The target is the polyhydroxyalkanoic acid system protein from Methylobacterium.

Target sequence: MAKQIVITVPHSLATEEVRRRLDRHTDWAKRRLEKDNIKIAIEDWHGNARGFAARALGQNVSGSLDIGEDALRLTAALPLTLGLFSPVLEAAARHYAAELLA

Starting binder sequence: SMFRRLAENPKEFMEEIRREAERIAKEEGVSPKEALRIGADRIFEKYQKEAGKFESPEEMFDALLKAFLEELKAALS

Backbone model:
């Protein structure tokens, strides 16, 4: 079982620019995760949508991004073992994504 | 910064959010789940206003990952 979070982050960029920023940051984030022995599987873009999956400490994390004309939508499935930390992650992810698209 | 606070002391940070959510649920009559979302946003916004500094997305990701792994490790131990 997993806890699902959904965040929607407004943006005023062209979708190509959003994709470019996400690609650049994703390259960095993938390397950062490898330092903690976490491999992330990142799907190719299908239109403006892309999925991802990783395993950390034996627990699965997965999700998807969907770049809209006016907002980025992130959906993620987190381990239930996180309990009340899940809403903290949701708030943190929202603020983090807003900074990426600012 | 709010991300630094999260990485350094996630338990106290989460407790602050829990207390705010309890207050919201009582005072505004929203569901516990909605109260947690509102509470988390308020606490993040509070610390963002206090800090006055911007963290890079890389710094934010690093801090969030550290907190996530610590909380996950604690939950599994």
């Amino acid at each position: 079982m997993a806890k699902q979070i959904v965040i929607t982050v407004p943006h005023s960029l062209a979708t190509e620019e959003v994709r470019r920023r996400l690609d650049r940051h994703t390259d960095w984030a993938k390397r950062r995760l490898e330092k903690d022995n976490i491999k992330i599987a990142i799907e190719d873009w299908h239109g403006n949508a892309r999925g991802f999956a990783a395993r950390a400490l034996g627990q699965n994390v997965s999700g998807s991004l969907d770049i809209g004309e006016d907002a980025l939508r992130l959906t993620a499935a987190l381990p239930l073992t996180l309990g009340l930390f899940s809403p903290v992650l949701e708030a943190a992810a929202r603020h983090y994504a807003a900074e990426l698209l600012a | 910064s709010m991300f630094r606070r999260l990485a350094e002391n996630p338990k106290e940070f989460m407790e602050e959010i829990r207390r705010e959510a309890e207050r919201i649920a009582k005072e505004e009559g929203v569901s516990p789940k909605e109260a947690l979302r509102i509470g988390a946003d308020r606490i993040f916004e509070k610390y963002q206003k206090e800090a006055g500094k911007f963290e890079s997305p890389e710094e934010m990701f690093d801090a969030l990952l550290k907190a996530f792994l610590e909380e996950l490790k604690a939950a599994l131990s």

All structures and outcomes here are computed predictions, and none comes from a laboratory measurement.

## Variant 1

The starting binder is the first template. What happens when it takes R18Y in helix 2 and F68L in helix 4?

Result: The modelled interaction is essentially unchanged. Tyr18 gains packing and a backbone hydrogen bond with the target's Leu84, which the binder's Leu36 stops touching. Leu68 keeps the target's Leu82 but lacks phenylalanine's contact with Leu89. Gains and losses may cancel, and the template stays.

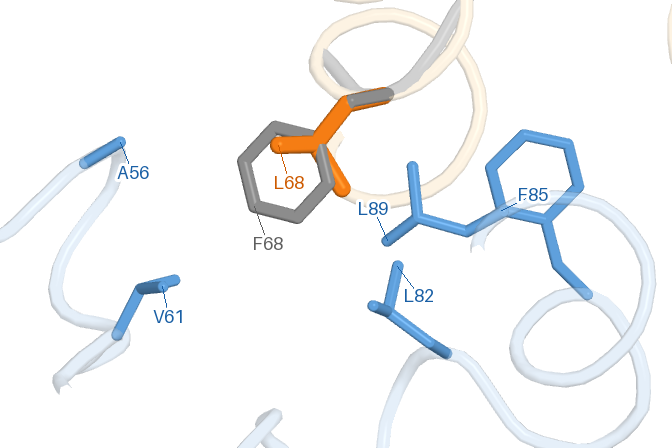
F68L near the target's Leu82, Phe85 and Leu89, with the old side chain gray, the new one orange and target residues blue. These views use one predicted model apiece and draw its polar contacts as dashes; the description keeps to bonds found in a majority of the models.

## Variant 2

How does helix 4 respond to A67R and E71K?

Result: The modelled interaction gets much weaker, and no reliable binding arrangement is predicted. Both original residues lie against the target's Phe85. Two long, positive side chains plausibly suit that aromatic surface poorly, though their effects cannot be separated.

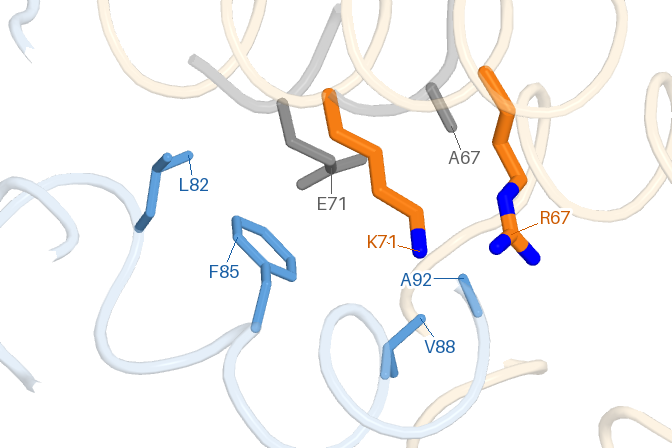
A67R and E71K with the target's Leu82, Phe85, Val88 and Ala92.

## Variant 3

What do F44Y and Q48R do in helix 3?

Result: They leave the modelled interaction about where it was. Phe44 covers the target's Val88, Ala91, Ala92 and His95, whereas Tyr44 keeps only His95. Arg48 loses glutamine's faint touch on that histidine. The binder's Met2 picks up Ala92, perhaps compensating.

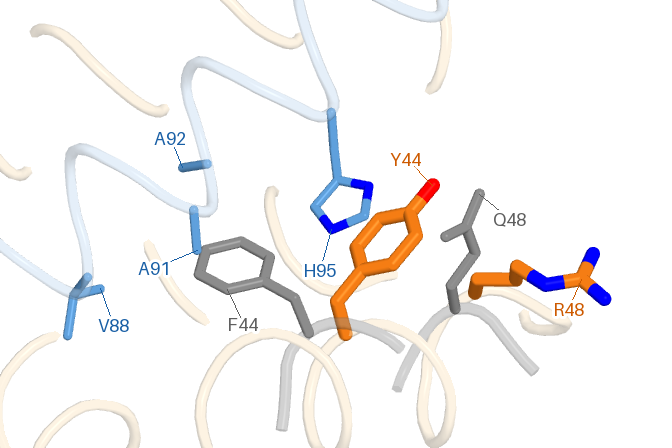
F44Y and Q48R with the target's Val88, Ala91, Ala92 and His95.

## Variant 4

Do two isoleucines in helix 4, K66I and L69I, make a difference?

Result: The modelled interaction hardly moves. Position 66 only grazes the target's Arg32, before and after. Ile69 keeps the target's Asp36 but loses Ile38, so this site seems to tolerate a differently shaped hydrophobic side chain.

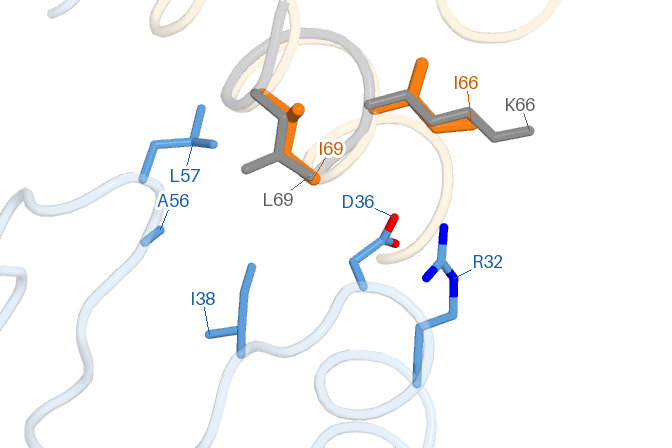
K66I and L69I near the target's Arg32, Asp36 and Ile38.

## Variant 5

What follows from combining R18E, D41F, P57Q and E58V across three helices?

Result: A much weaker modelled interaction follows, with no dependable placement of the binder. Arg18 has no lasting contact to lose, but Asp41 forms a salt bridge with the target's Arg94, which phenylalanine cannot do. Pro57 rests on the target's Glu99 and Leu100, and Glu58 on its His25 and Trp28. Disturbing several of these sites at once may be the cause.

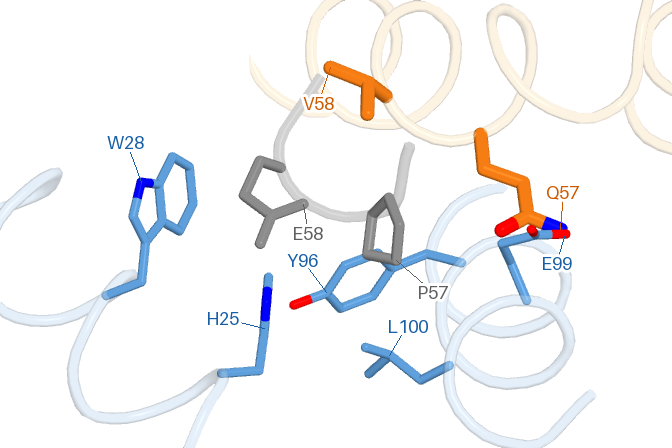
P57Q and E58V, laid onto the template's pose, with the target's His25, Trp28, Glu99 and Leu100.

## Variant 6

How does F44Y fare alongside M14S in helix 2?

Result: The modelled interaction gets weaker. Small, polar Ser14 gives up methionine's packing against the target's Phe85, and the binder's Ile17 loses the target's Val88. Tyr44 retains Ala91, Ala92 and His95 on the target. Since F44Y also appears in the neutral variant 3, the lost cover on Phe85 is the likelier explanation.

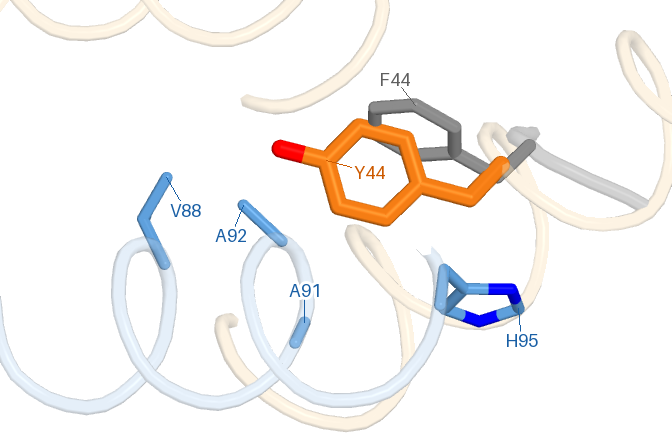
F44Y, with the old binder laid onto the new pose, beside the target's Val88, Ala91, Ala92 and His95.

## Variant 7

What is the effect of M2V in helix 1 with K66M in helix 4?

Result: The modelled interaction gets stronger. Val2 drops methionine's contact with the target's His95, while the binder's Gln48 gains a hydrogen bond to it. Met66 only brushes the target's Arg32 and Asp36. Removing a positive charge near Arg32 might help, but K66I does that too in the neutral variant 4, so the cause is unclear. This variant becomes the template.

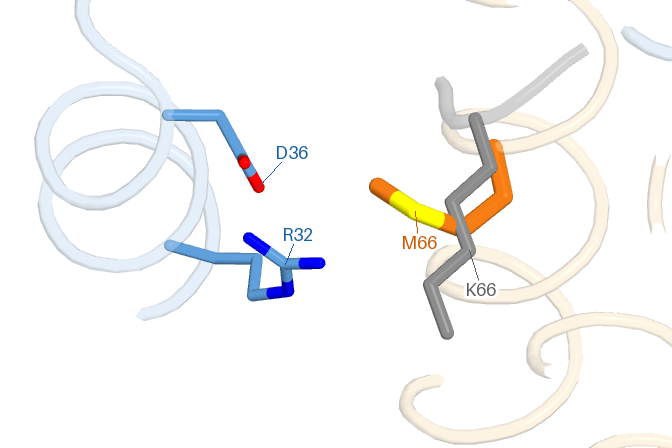
K66M beside the target's Arg32 and Asp36.

## Variant 8

What happens with D41N and F44K in helix 3, plus L64V and L69M in helix 4?

Result: The modelled interaction weakens sharply, and the prediction finds no convincing fit. Asn41 lacks the charge that pairs aspartate with the target's Arg94. Lys44 puts a charge where phenylalanine covers the target's Ala91, Ala92 and His95. Leu64, on the target's Ala92, and Leu69, on its Asp36 and Ile38, change too, so no single replacement can be blamed.

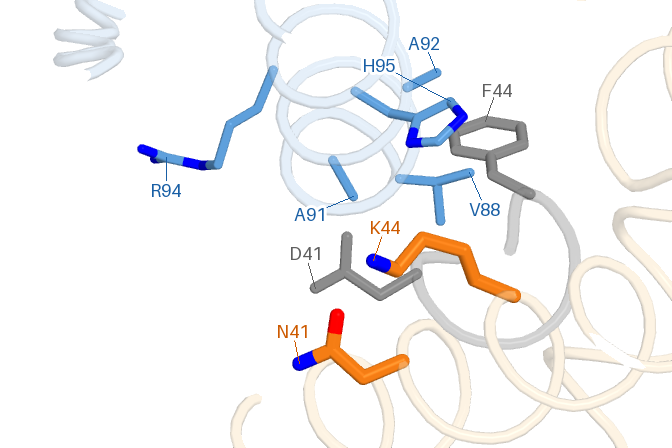
D41N and F44K with the target's Ala91, Ala92, Arg94 and His95.

## Variant 9

Where do K33E in helix 3 and P57I in helix 4 take the template?

Result: They strengthen the modelled interaction. The binder's Lys33 sits near the target's Lys3, and glutamate turns this like-charge pairing into a salt bridge while still touching Pro87. Ile57 keeps the target's Glu99 and Leu100 and trades His25 for Tyr96. Better charge matching and hydrophobic packing could both contribute, and both replacements enter the template.

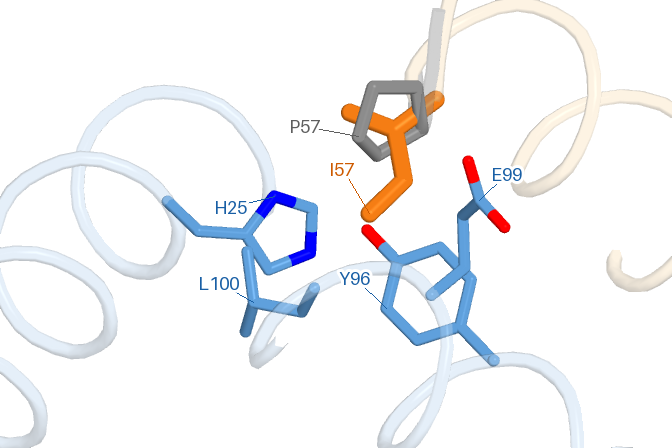
P57I with the target's His25, Tyr96, Glu99 and Leu100.

## Variant 10

What if F44Y is paired with L69Q in helix 4?

Result: The modelled interaction becomes far weaker. Tyr44 touches the same target residues as phenylalanine, while Gln69 keeps the target's Ile38 and forms a hydrogen bond with its Asp36. The contacts alone do not explain the drop. One possibility is that partly burying a polar amide costs more than the new bond returns.

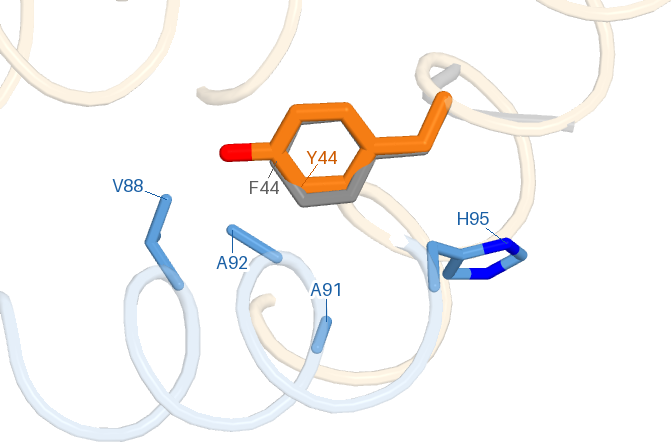
F44Y with the target's Val88, Ala91, Ala92 and His95.

## Variant 11

How do L65S and K73Y affect helix 4?

Result: They weaken the modelled interaction. Leu65 lies snugly against the target's Arg32 and Leu33, which the short serine scarcely reaches. Tyr73 turns a glancing contact with the target's Leu57 into real packing, but apparently this does not make up for the missing leucine.

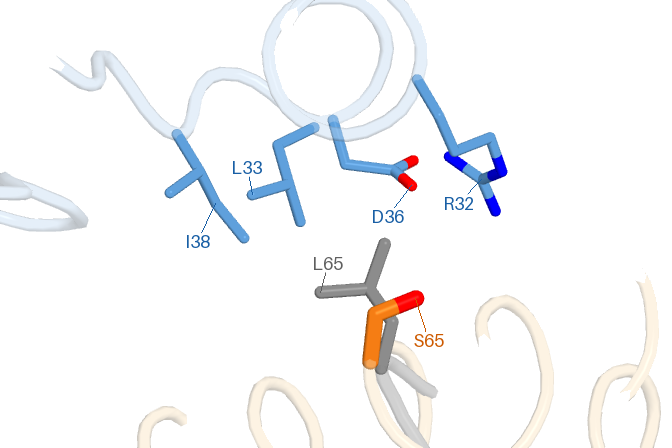
L65S with the target's Arg32, Leu33, Asp36 and Ile38.

## Variant 12

What about the neighboring replacements L65F and M66V?

Result: The modelled interaction is much weaker. Although larger than leucine, Phe65 makes no stable target contact, and Val66 merely skims the target's Arg32. Elsewhere, binder contacts with the target's Ala56, Phe85 and Tyr96 are lost. Together with variant 11, this suggests that position 65 needs a particular size and shape as well as hydrophobicity.

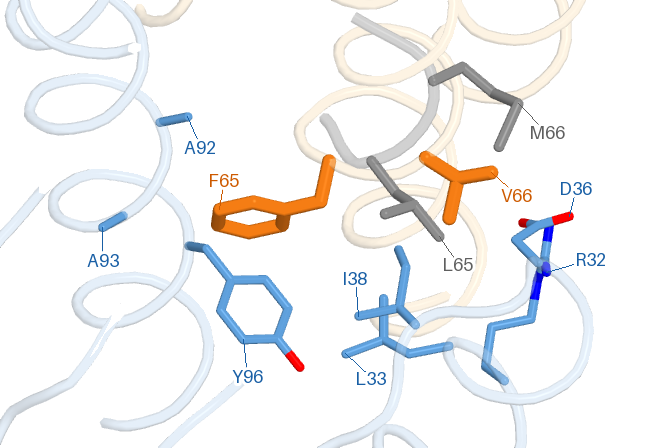
L65F and M66V near the target's Arg32, Leu33, Asp36 and Tyr96.

## Variant 13

What comes of replacing two acidic residues in helix 4 through E58K and D62T?

Result: The modelled interaction loses a great deal of strength. Lys58 still lies against the target's Trp28, but Thr62 gives up aspartate's salt bridge with the target's Arg32 and only grazes Trp28 and Arg32. The pair also makes the binder more positive near that arginine, probably a poor electrostatic match.

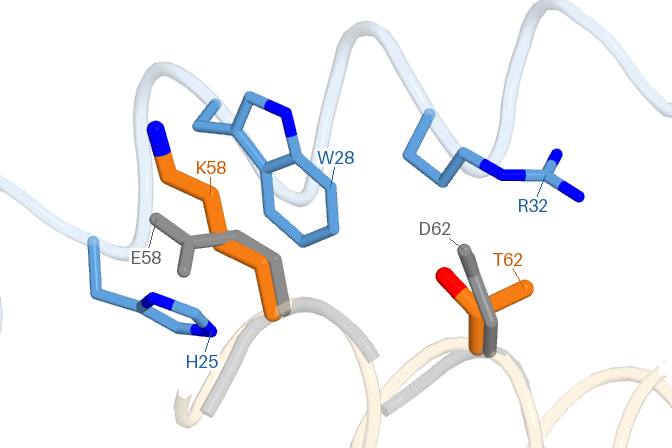
E58K and D62T with the target's His25, Trp28 and Arg32.

## Variant 14

How does the binder fare with I57S and L64D in helix 4?

Result: The modelled interaction is far weaker, and the binder shifts on the target. Ile57 packs against the target's Tyr96, Glu99 and Leu100, and Leu64 against its Ala92 and Tyr96. Neither new residue holds a contact. Small polar and charged side chains seem ill suited to this largely hydrophobic patch, where aspartate would be costly to bury.

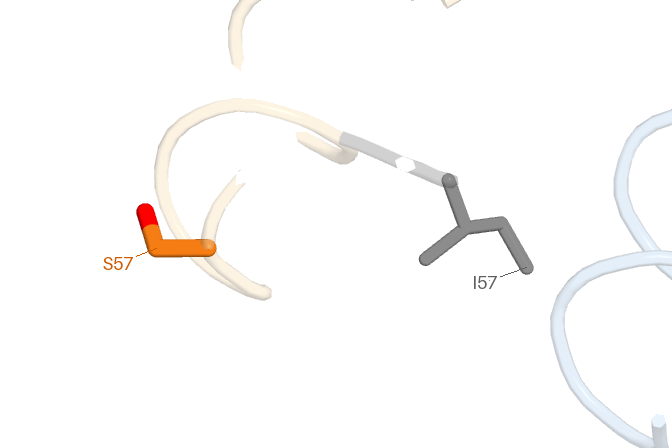
I57S, with the old binder laid onto the new pose and no target residue close enough to be drawn.

## Variant 15

What do D41N and Q48L in helix 3 do together with E58V and F68M in helix 4?

Result: They greatly weaken the modelled interaction. Asn41 keeps the hydrogen bond to the target's His95 but loses the Arg94 salt bridge, and Leu48 cannot form glutamine's hydrogen bond to His95. Val58 adds the target's Tyr96 to Trp28, while Met68 keeps Phe85 and trades Leu82 for Leu89. The new packing apparently fails to offset the losses, though no replacement is isolated.

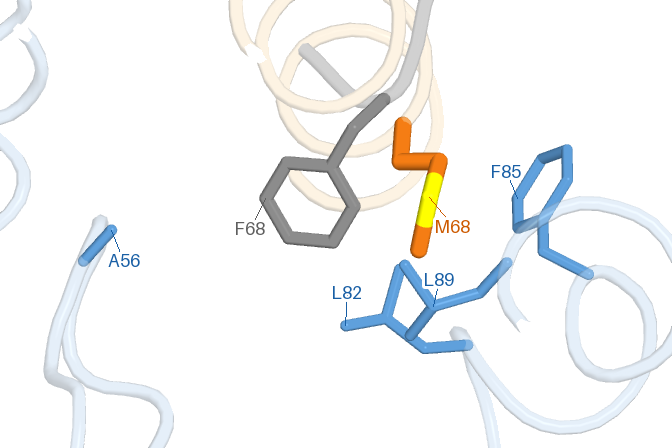
F68M with the target's Ala56, Leu82, Phe85 and Leu89.

## Variant 16

What is the outcome of two larger side chains in helix 4, E58W and D62E?

Result: The modelled interaction falls steeply. Trp58 extends beyond the target's Trp28 to Ala29, Arg32, Leu33 and Tyr96, but the binder's Met60 loses His95 and Tyr96. Glu62 preserves the salt bridge with the target's Arg32 while approaching its negatively charged Asp36. Displaced packing and charge repulsion may outweigh the wider contact.

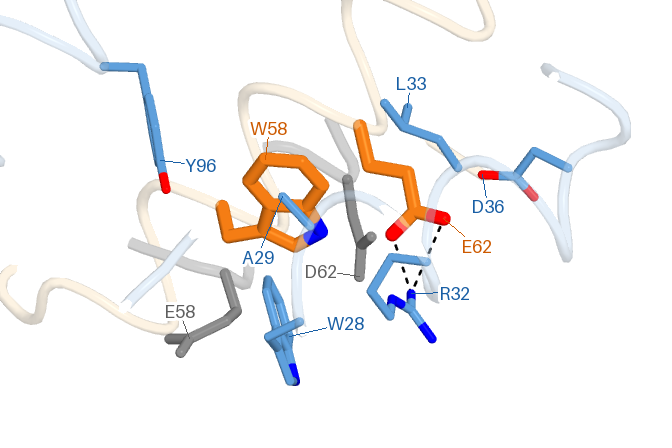
E58W and D62E with the target's Trp28, Arg32, Asp36 and Tyr96.

## Variant 17

What happens when R18Y and E28L in helix 2 join L64I and F68L in helix 4?

Result: The modelled interaction gains strength, although the contacts offer little explanation. Ile64 keeps the target's Ala92 and Tyr96, and Leu68 keeps its Leu82 and Phe85. Tyr18 lightly touches Phe85, and position 28 has no lasting target contact either way. R18Y and F68L are neutral together in variant 1, so the gain may involve the other two replacements or the changed background. All four are carried into the template.

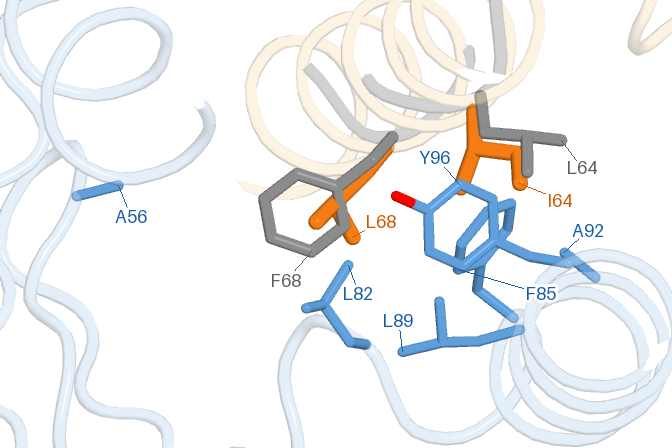
L64I and F68L with the target's Leu82, Phe85, Ala92 and Tyr96.

## Variant 18

How do I57N and E58L play out at the start of helix 4?

Result: A far weaker modelled interaction emerges. Asn57 keeps the target's Tyr96 and Glu99 but loses Leu100. Leu58 adds the target's Ala29, Arg32 and Tyr96 to Trp28, while the binder's Asp62 comes close to the target's like-charged Asp36 and Met14 loses Phe85 and Val88. As in variant 16, more packing at position 58 accompanies losses elsewhere, though the polar residue at 57 may also be responsible.

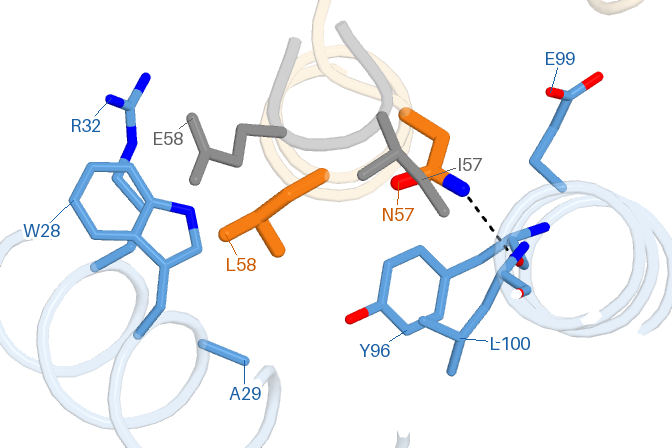
I57N and E58L with the target's Trp28, Arg32, Tyr96 and Leu100.

## Variant 19

What do D41G in helix 3 and A75I in helix 4 bring?

Result: The modelled interaction gets weaker. Gly41 loses both the salt bridge with the target's Arg94 and the hydrogen bond to its His95, barely reaching Ala91. Ile75 packs against the target's Phe85, whereas alanine touches Thr81, and the binder's Met14 loses Phe85. The missing polar bonds are a plausible cause, and glycine may also loosen the helix.

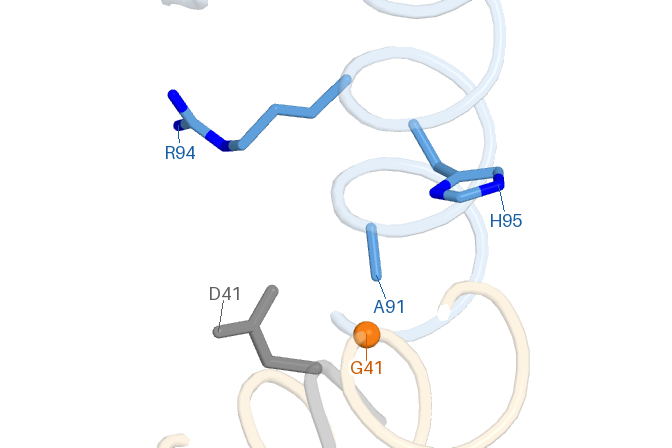
D41G with the target's Ala91, Arg94 and His95.

## What the predictions favor

The best design is variant 17, which carries M2V, R18Y, E28L, K33E, P57I, L64I, K66M and F68L. Its modelled interaction is far stronger than that of the starting binder, and its interface is predicted with confidence.

Final binder sequence: SVFRRLAENPKEFMEEIYREAERIAKELGVSPEEALRIGADRIFEKYQKEAGKFESIEEMFDAILMALLEELKAALS

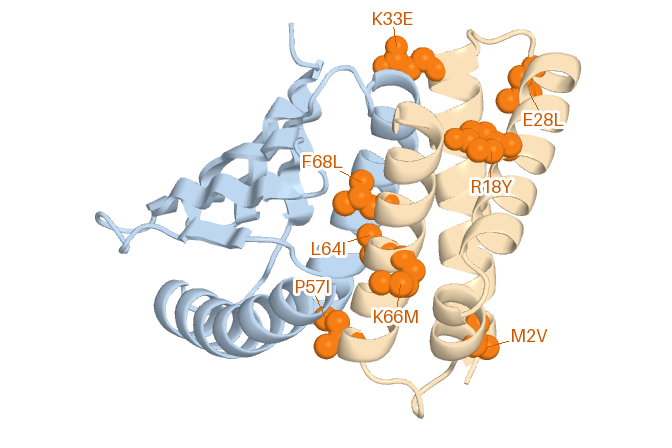
The final complex, with the target pale blue, the binder pale orange and side chains that differ from the start as orange spheres.

The predictions favor a well-fitted hydrophobic face on helix 4. Ile57 and Ile64 flank the target's Tyr96, while Phe61 and Leu65 cover its Arg32 and Leu33. Leu68, Leu69 and Leu72 continue across the target's Leu82, Ile38 and Leu57. Phe61 and Leu72 are never varied, so their importance is inferred from contacts alone. From the other helices, Met14 covers the target's Phe85 and Val88, and an aromatic residue at 44 covers its Ala92 and His95.

Around this face, the predictions favor acidic residues opposite the target's positive charges: Glu33 with Lys3, Asp41 with Arg94 and Asp62 with Arg32. The binder's Arg37 pairs with the target's Glu90, and Gln48 forms a hydrogen bond with its His95.

The changes to avoid, all seen only in combination with others, are polar residues at 14, 57, 64, 65 and 69, an aromatic ring at 65, and positive charges at 67 and 71 beside the target's Phe85. Every variant that replaces Asp41, Glu58 or Asp62 is also predicted to bind more weakly, even where it adds packing.